Student: The target is PHIKZ126: MDDTRAELVAAWNVANKPKDNNGRPRDLTVDDVEFIGTDTFLATGTNAKTTMRAKTSSLYFKGEAVIYFNRRSLPEYCLGIKVPGKPTDYTDNLEVAEKLRDVYGIPFIIEEIQPQPITGNTVTIHPYFNNLSWIPTIPVTLEFESS

The starting design is a 94-residue minibinder: MTAEEKLKELAEKRKEIQLEDPNIELISEKFYKEGNYLIAVQKFYDKETDETIKSIVEVSKKDVENPLVILEVIKNGKLEVRVELRPKNPIFEK

Predicted starting complex, target first:
Amino acid sequence: MDDTRAELVAAWNVANKPKDNNGRPRDLTVDDVEFIGTDTFLATGTNAKTTMRAKTSSLYFKGEAVIYFNRRSLPEYCLGIKVPGKPTDYTDNLEVAEKLRDVYGIPFIIEEIQPQPITGNTVTIHPYFNNLSWIPTIPVTLEFESS
Amino acid sequence: MTAEEKLKELAEKRKEIQLEDPNIELISEKFYKEGNYLIAVQKFYDKETDETIKSIVEVSKKDVENPLVILEVIKNGKLEVRVELRPKNPIFEK
């Protein structure tokens, strides 16, 4: 399951069909770009907007584009999931998110998650408001498989 | 260059870009005038991905060198992504 950065880059490549200086197909990659100013935006019938900007280090690309897209629902992507192991196996919710990414392929970008301690037998994953991937007003609380 | 000439140039360029891919076919191309704006709307179908690519080029008669290109990827009748492209023009208040 691709993360949101990879999905947006892929959609841009499908729509633009970019080329290098020799006129040959040259797809944009996640490493070519950064995403800036992500926010809720409903007017286009999608739920978010962001600015995708070519990094200064990009060999082939410059400039930027505004993208309107749908941020993902955490409860939907985590439906029916319990965290492997026990609460004491993890330092915080970021380590849990890494585990869920590794085990279930949930496309977390760890930097988008607010660090929180684990409380009892549950853990909450709460993205930052301006994160690229997830609807930020709908966090998820998960139970561990073991106590 | 007139707004009409700019619109034709960009619309032809967008078609050339898409139609170099043998999996892409042109479904429709329509031209509109709305006040000071000239608009071309192109729809393409990608046979490999089963997606519609909608390309909108908008040129203002008042600002011919600052066109707007809008690209939309539509799958199963739903807008998946909309991309807006302008000439780079960072906005900073002095």

How does it sit?

Tutor: Every structure and outcome here is computed, and none comes from an assay. The binder's fifth strand pairs with a target strand, R82 and E84 making backbone hydrogen bonds to target Y68 and V66. Binder I53, L71, V81 and V83 cover the target helix spanning A11 to N16. The binder's first helix meets the end of that helix and the following loop, at target K17 and K19.

Student: What happens with R14E and I17F in the binder's first helix?

Tutor: R14 hydrogen-bonds to the backbone of target A15, and I17 rests against target K17. This variant is expected to be a far weaker binder, and it cannot be placed reliably. Glutamate cannot donate arginine's hydrogen bond, and phenylalanine may crowd the loop, so either could be responsible.

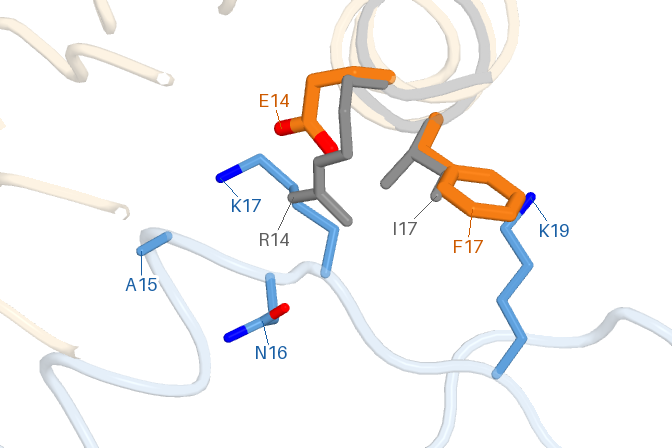
R14E and I17F overlaid on the earlier pose near target A15, N16, K17 and K19, with old side chains gray, new ones orange and target residues blue. Dashes in these pictures mark polar contacts in a single prediction; a bond that most other predictions lack is treated as absent in the text.

Student: And D21Y with E84W?

Tutor: Binder loop residue D21 touches target K17, while E84 pairs with target V66 and lies against Y68. Again, a much weaker binder is expected. No dependable pose emerges, though two large aromatics may simply fit poorly.

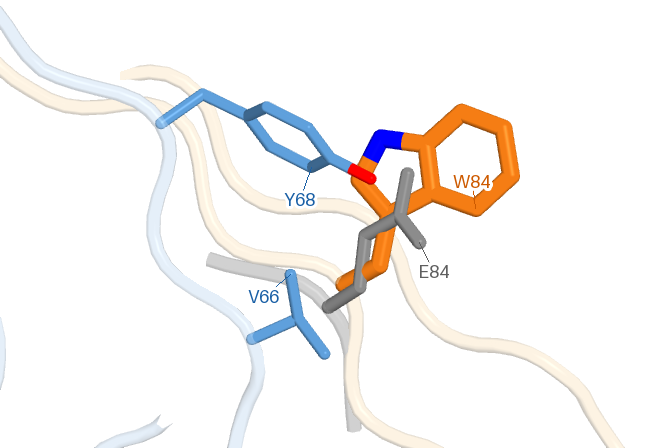
E84W overlaid on the earlier pose beside target V66 and Y68.

Student: What about E20D?

Tutor: E20, in the first helix, forms a salt bridge with target K19. Predicted binding is about the same, so E20 stays. Aspartate keeps the bridge, suggesting that either acid can reach.

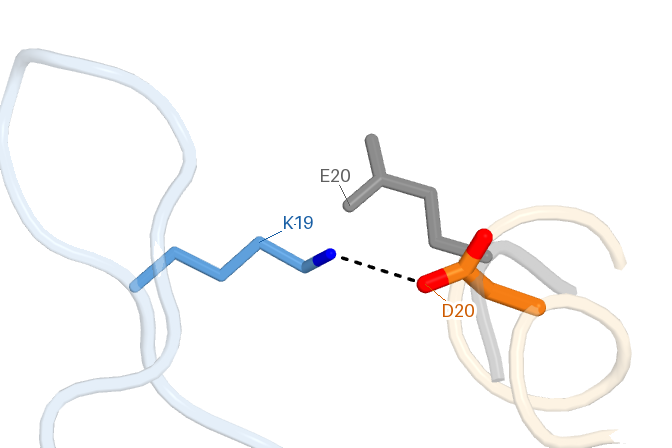
E20D beside target K19.

Student: R14D and E20Y together?

Tutor: These replace the partners of target A15 and K19. The variant is expected to be a weaker binder. Its placement is uncertain, but removing a hydrogen-bond donor and the salt bridge's acid could each hurt.

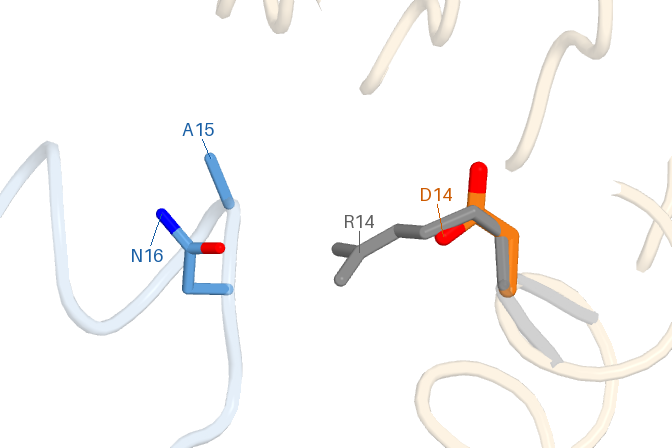
R14D overlaid on the earlier pose near target A15 and N16.

Student: How about N23D and E93Y?

Tutor: Neither loop residue has a steady target contact. Expected binding hardly changes, and neither edit is kept. Y93 reaches target K19, D20, N21, R26 and Y60, and binder F92 meets target K62. However, binder Q18, D21 and I24 stop packing against target K17, perhaps cancelling the gain.

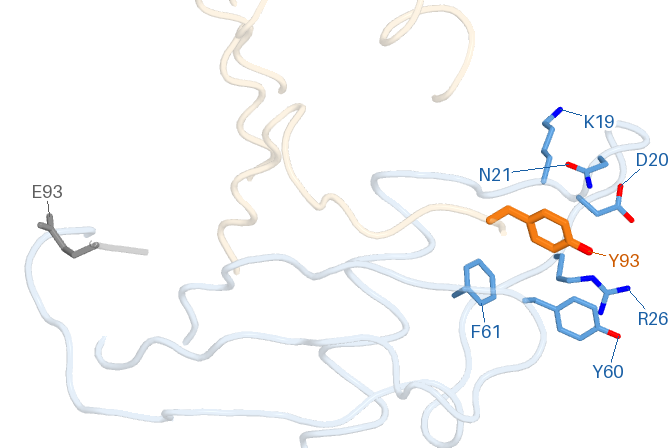
E93Y among target K19, D20, N21, R26 and Y60, with the old binder overlaid.

Student: What does F92E do?

Tutor: F92, in the binder's tail, has no regular partner on the target. This is expected to be a stronger binder, and it becomes the working design. E92 forms a salt bridge and a backbone hydrogen bond with target K62, while binder I91 pairs with target E64. Some helix contacts shift, but matching the lysine's charge plausibly anchors the tail.

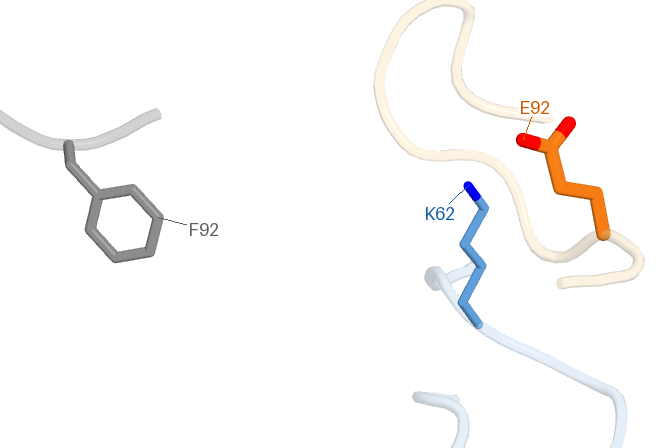
F92E beside target K62, with the old binder overlaid.

Student: And I24V on that design?

Tutor: I24, in the first strand, only grazes target K17. A weaker binder is expected. The shorter valine has no steady contact, though so small a loss hardly explains the result.

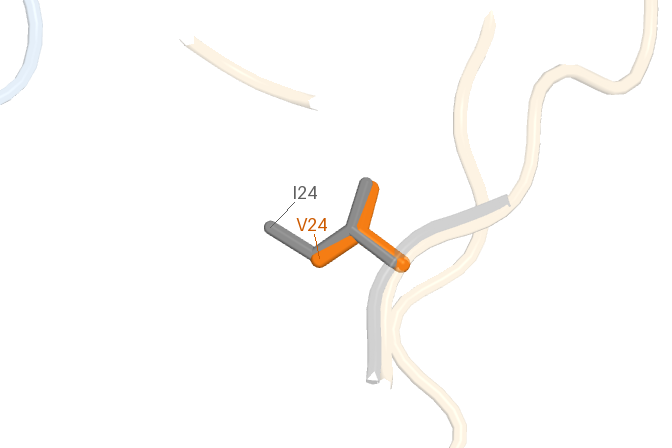
I24V, with the old binder overlaid and no target residue close enough to draw.

Student: What if I24V comes with P90G?

Tutor: I24 brushes target K17, and P90, in the tail, skims target K62, G63 and E64. The pair is expected to make a far stronger binder, and both edits enter the working design. G90 gains a backbone hydrogen bond with target E64, although binder E84 loses its bond to target V66. Since I24V alone does worse, P90G appears responsible, probably because replacing proline frees the backbone and supplies an amide hydrogen.

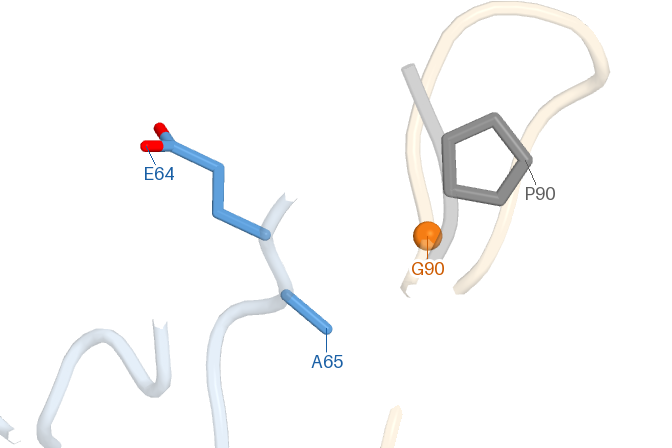
P90G beside target E64 and A65.

Student: How do E51D and R82E fare?

Tutor: E51, in the third strand, lightly touches target V14. R82 pairs with target Y68 and lies against it and T44. The expectation is a far weaker binder. D51 has no steady contact, E82 keeps Y68 but loses T44, and binder G90 loses its bond to target E64. Arginine's reach or charge may matter, but its edit is not isolated.

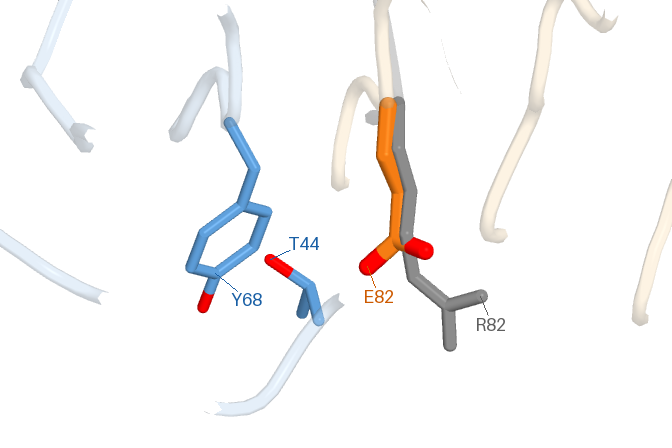
R82E beside target T44 and Y68.

Student: And E51A alone?

Tutor: It trims that same glutamate near target V14. The variant is expected to be a stronger binder and becomes the working design. A51 makes no steady contact, so contacts do not explain the gain. Removing a charge beside a hydrophobic patch may help.

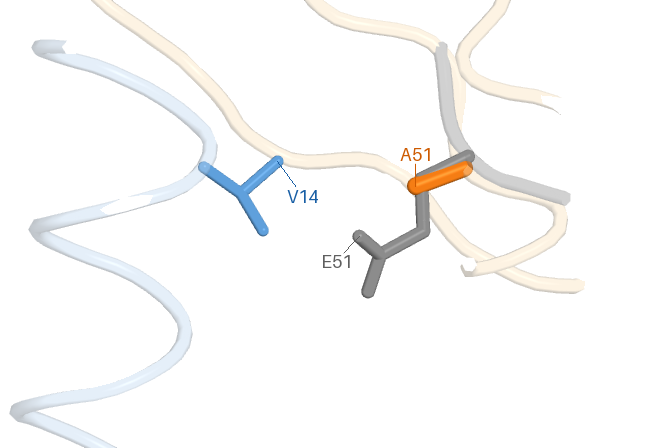
E51A near target V14.

Student: What about I91L and E92S in the tail?

Tutor: I91 nestles among target W12, L28, M52, F61 and E64, and E92 pairs with the backbone of target K62. This is expected to be a much weaker binder. L91 keeps W12 but trades L28, M52 and F61 for target A54, G63 and A65. S92 keeps the backbone bond without the charge. Poorer pocket fit, lost attraction or both could account for it.

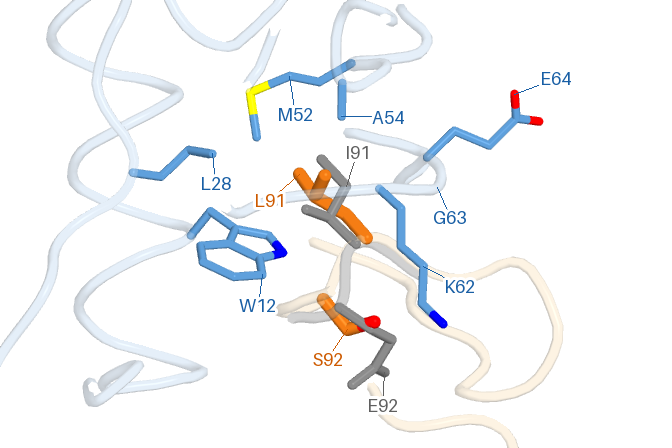
I91L and E92S among target W12, L28, M52, A54, K62 and E64.

Student: V83I with G90N?

Tutor: V83, in the fifth strand, touches target W12, and G90 bonds to the backbone of target E64. A stronger binder is expected, and the working design takes both edits. I83 and N90 retain those contacts, so the bond does not require glycine. Isoleucine may cover the tryptophan better, but neither edit can be credited alone.

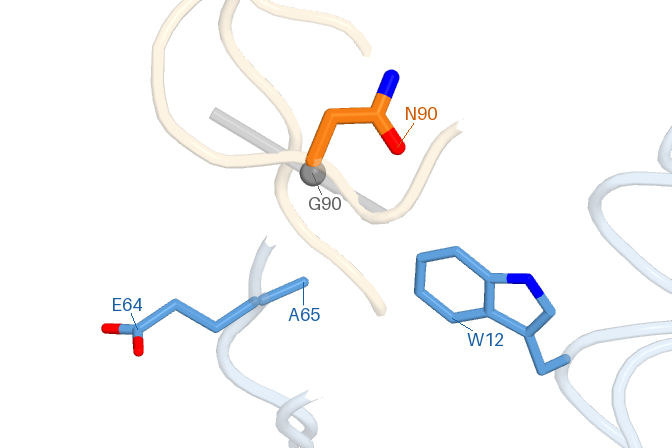
G90N near target W12, E64 and A65.

Student: What does E92D do?

Tutor: E92 lies along target K62 and bonds to its backbone. The variant is expected to be a weaker binder. D92 keeps the bond but loses the packing, suggesting that length matters even when charge is preserved.

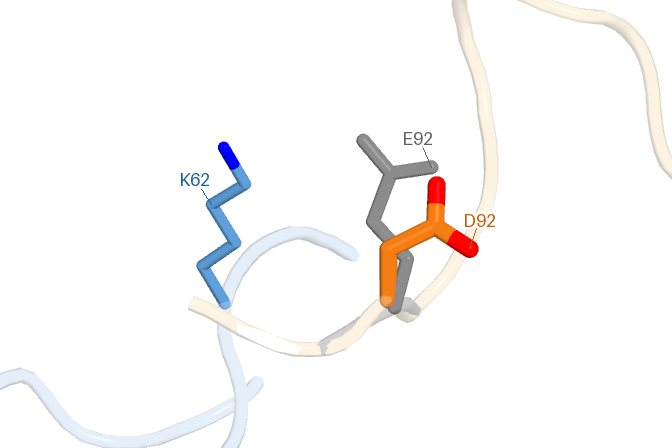
E92D beside target K62.

Student: And Q18F with K78A?

Tutor: Q18, in the first helix, hydrogen-bonds to target K17 and the A15 backbone. K78, in the fifth strand, just reaches target N70. Here a far weaker binder is expected. F18 merely rests on A15, and A78 has no steady contact. Losing glutamine's hydrogen bonds seems the likelier cause, though K78A may contribute.

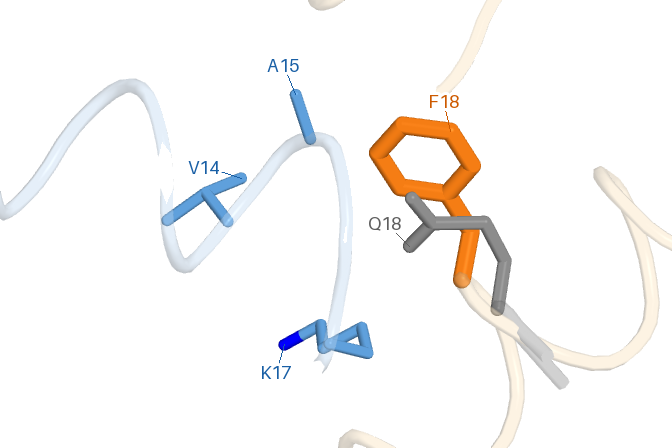
Q18F beside target V14, A15 and K17.

Student: How about N89K and K94Y in the tail?

Tutor: N89 grazes target E64 and A65. K94 hydrogen-bonds to the backbones of target T56, S58 and Y60, and lies across Y60 to K62. This variant is expected to be a far weaker binder. K89 gains a backbone bond to target E64, and Y94 adds target N21 and L59 but loses T56 and S58. Lysine's amine may suit those backbone carbonyls, but the two edits are not separated.

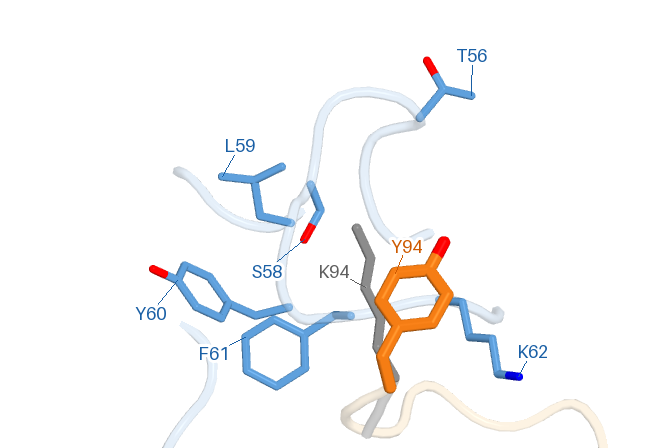
K94Y among target T56, S58, L59, Y60, F61 and K62.

Student: And E93A?

Tutor: E93, also in the tail, touches target D20 and N21 and forms a salt bridge with R26. A comparable binder is expected, so E93 stays. Alanine keeps the contacts with D20 and N21, suggesting that the bridge adds little.

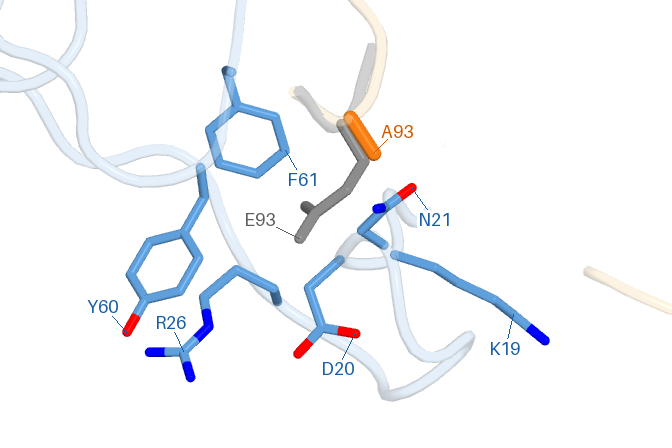
E93A near target D20, N21 and R26.

Student: Which design comes out best?

Tutor: The one carrying I24V, E51A, V83I, P90N and F92E, which is expected to be a far stronger binder than the start: MTAEEKLKELAEKRKEIQLEDPNVELISEKFYKEGNYLIAVQKFYDKETDATIKSIVEVSKKDVENPLVILEVIKNGKLEVRIELRPKNNIEEK

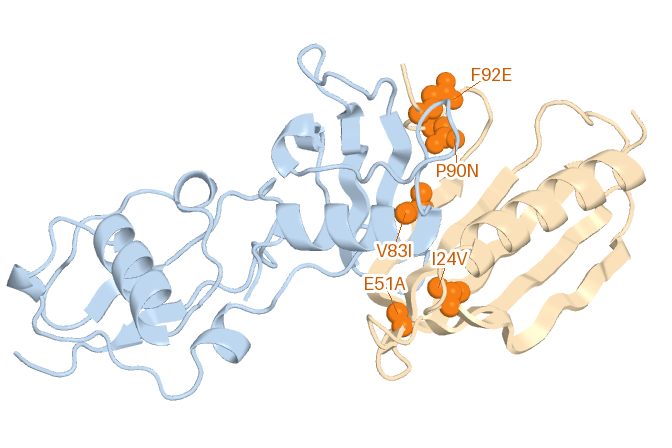
The final complex, with the target pale blue, the binder pale orange and side chains that differ from the start as orange spheres.

Student: So what does this target want from a binder?

Tutor: The predictions favor a tail that pairs with the backbone of target Y60, K62 and E64. On the binder, that means glycine or asparagine over proline at 90, and glutamate at 92 to match K62 in charge and reach. They also favor alanine over glutamate at binder position 51, near target V14.

Paired edits suggest, less firmly, keeping binder I91 in the hydrophobic pocket by target W12, M52 and F61, binder I83 against that tryptophan, and binder R82 along target Y68. The same goes for the binder's hydrogen-bond donors R14, Q18 and K94, which face target backbone. Acids at binder positions 14 and 82 and aromatics at 18 and 94 appear only in variants predicted to bind more weakly, so they are best avoided. Binder position 20 accepts either acid, and 93 tolerates very different side chains.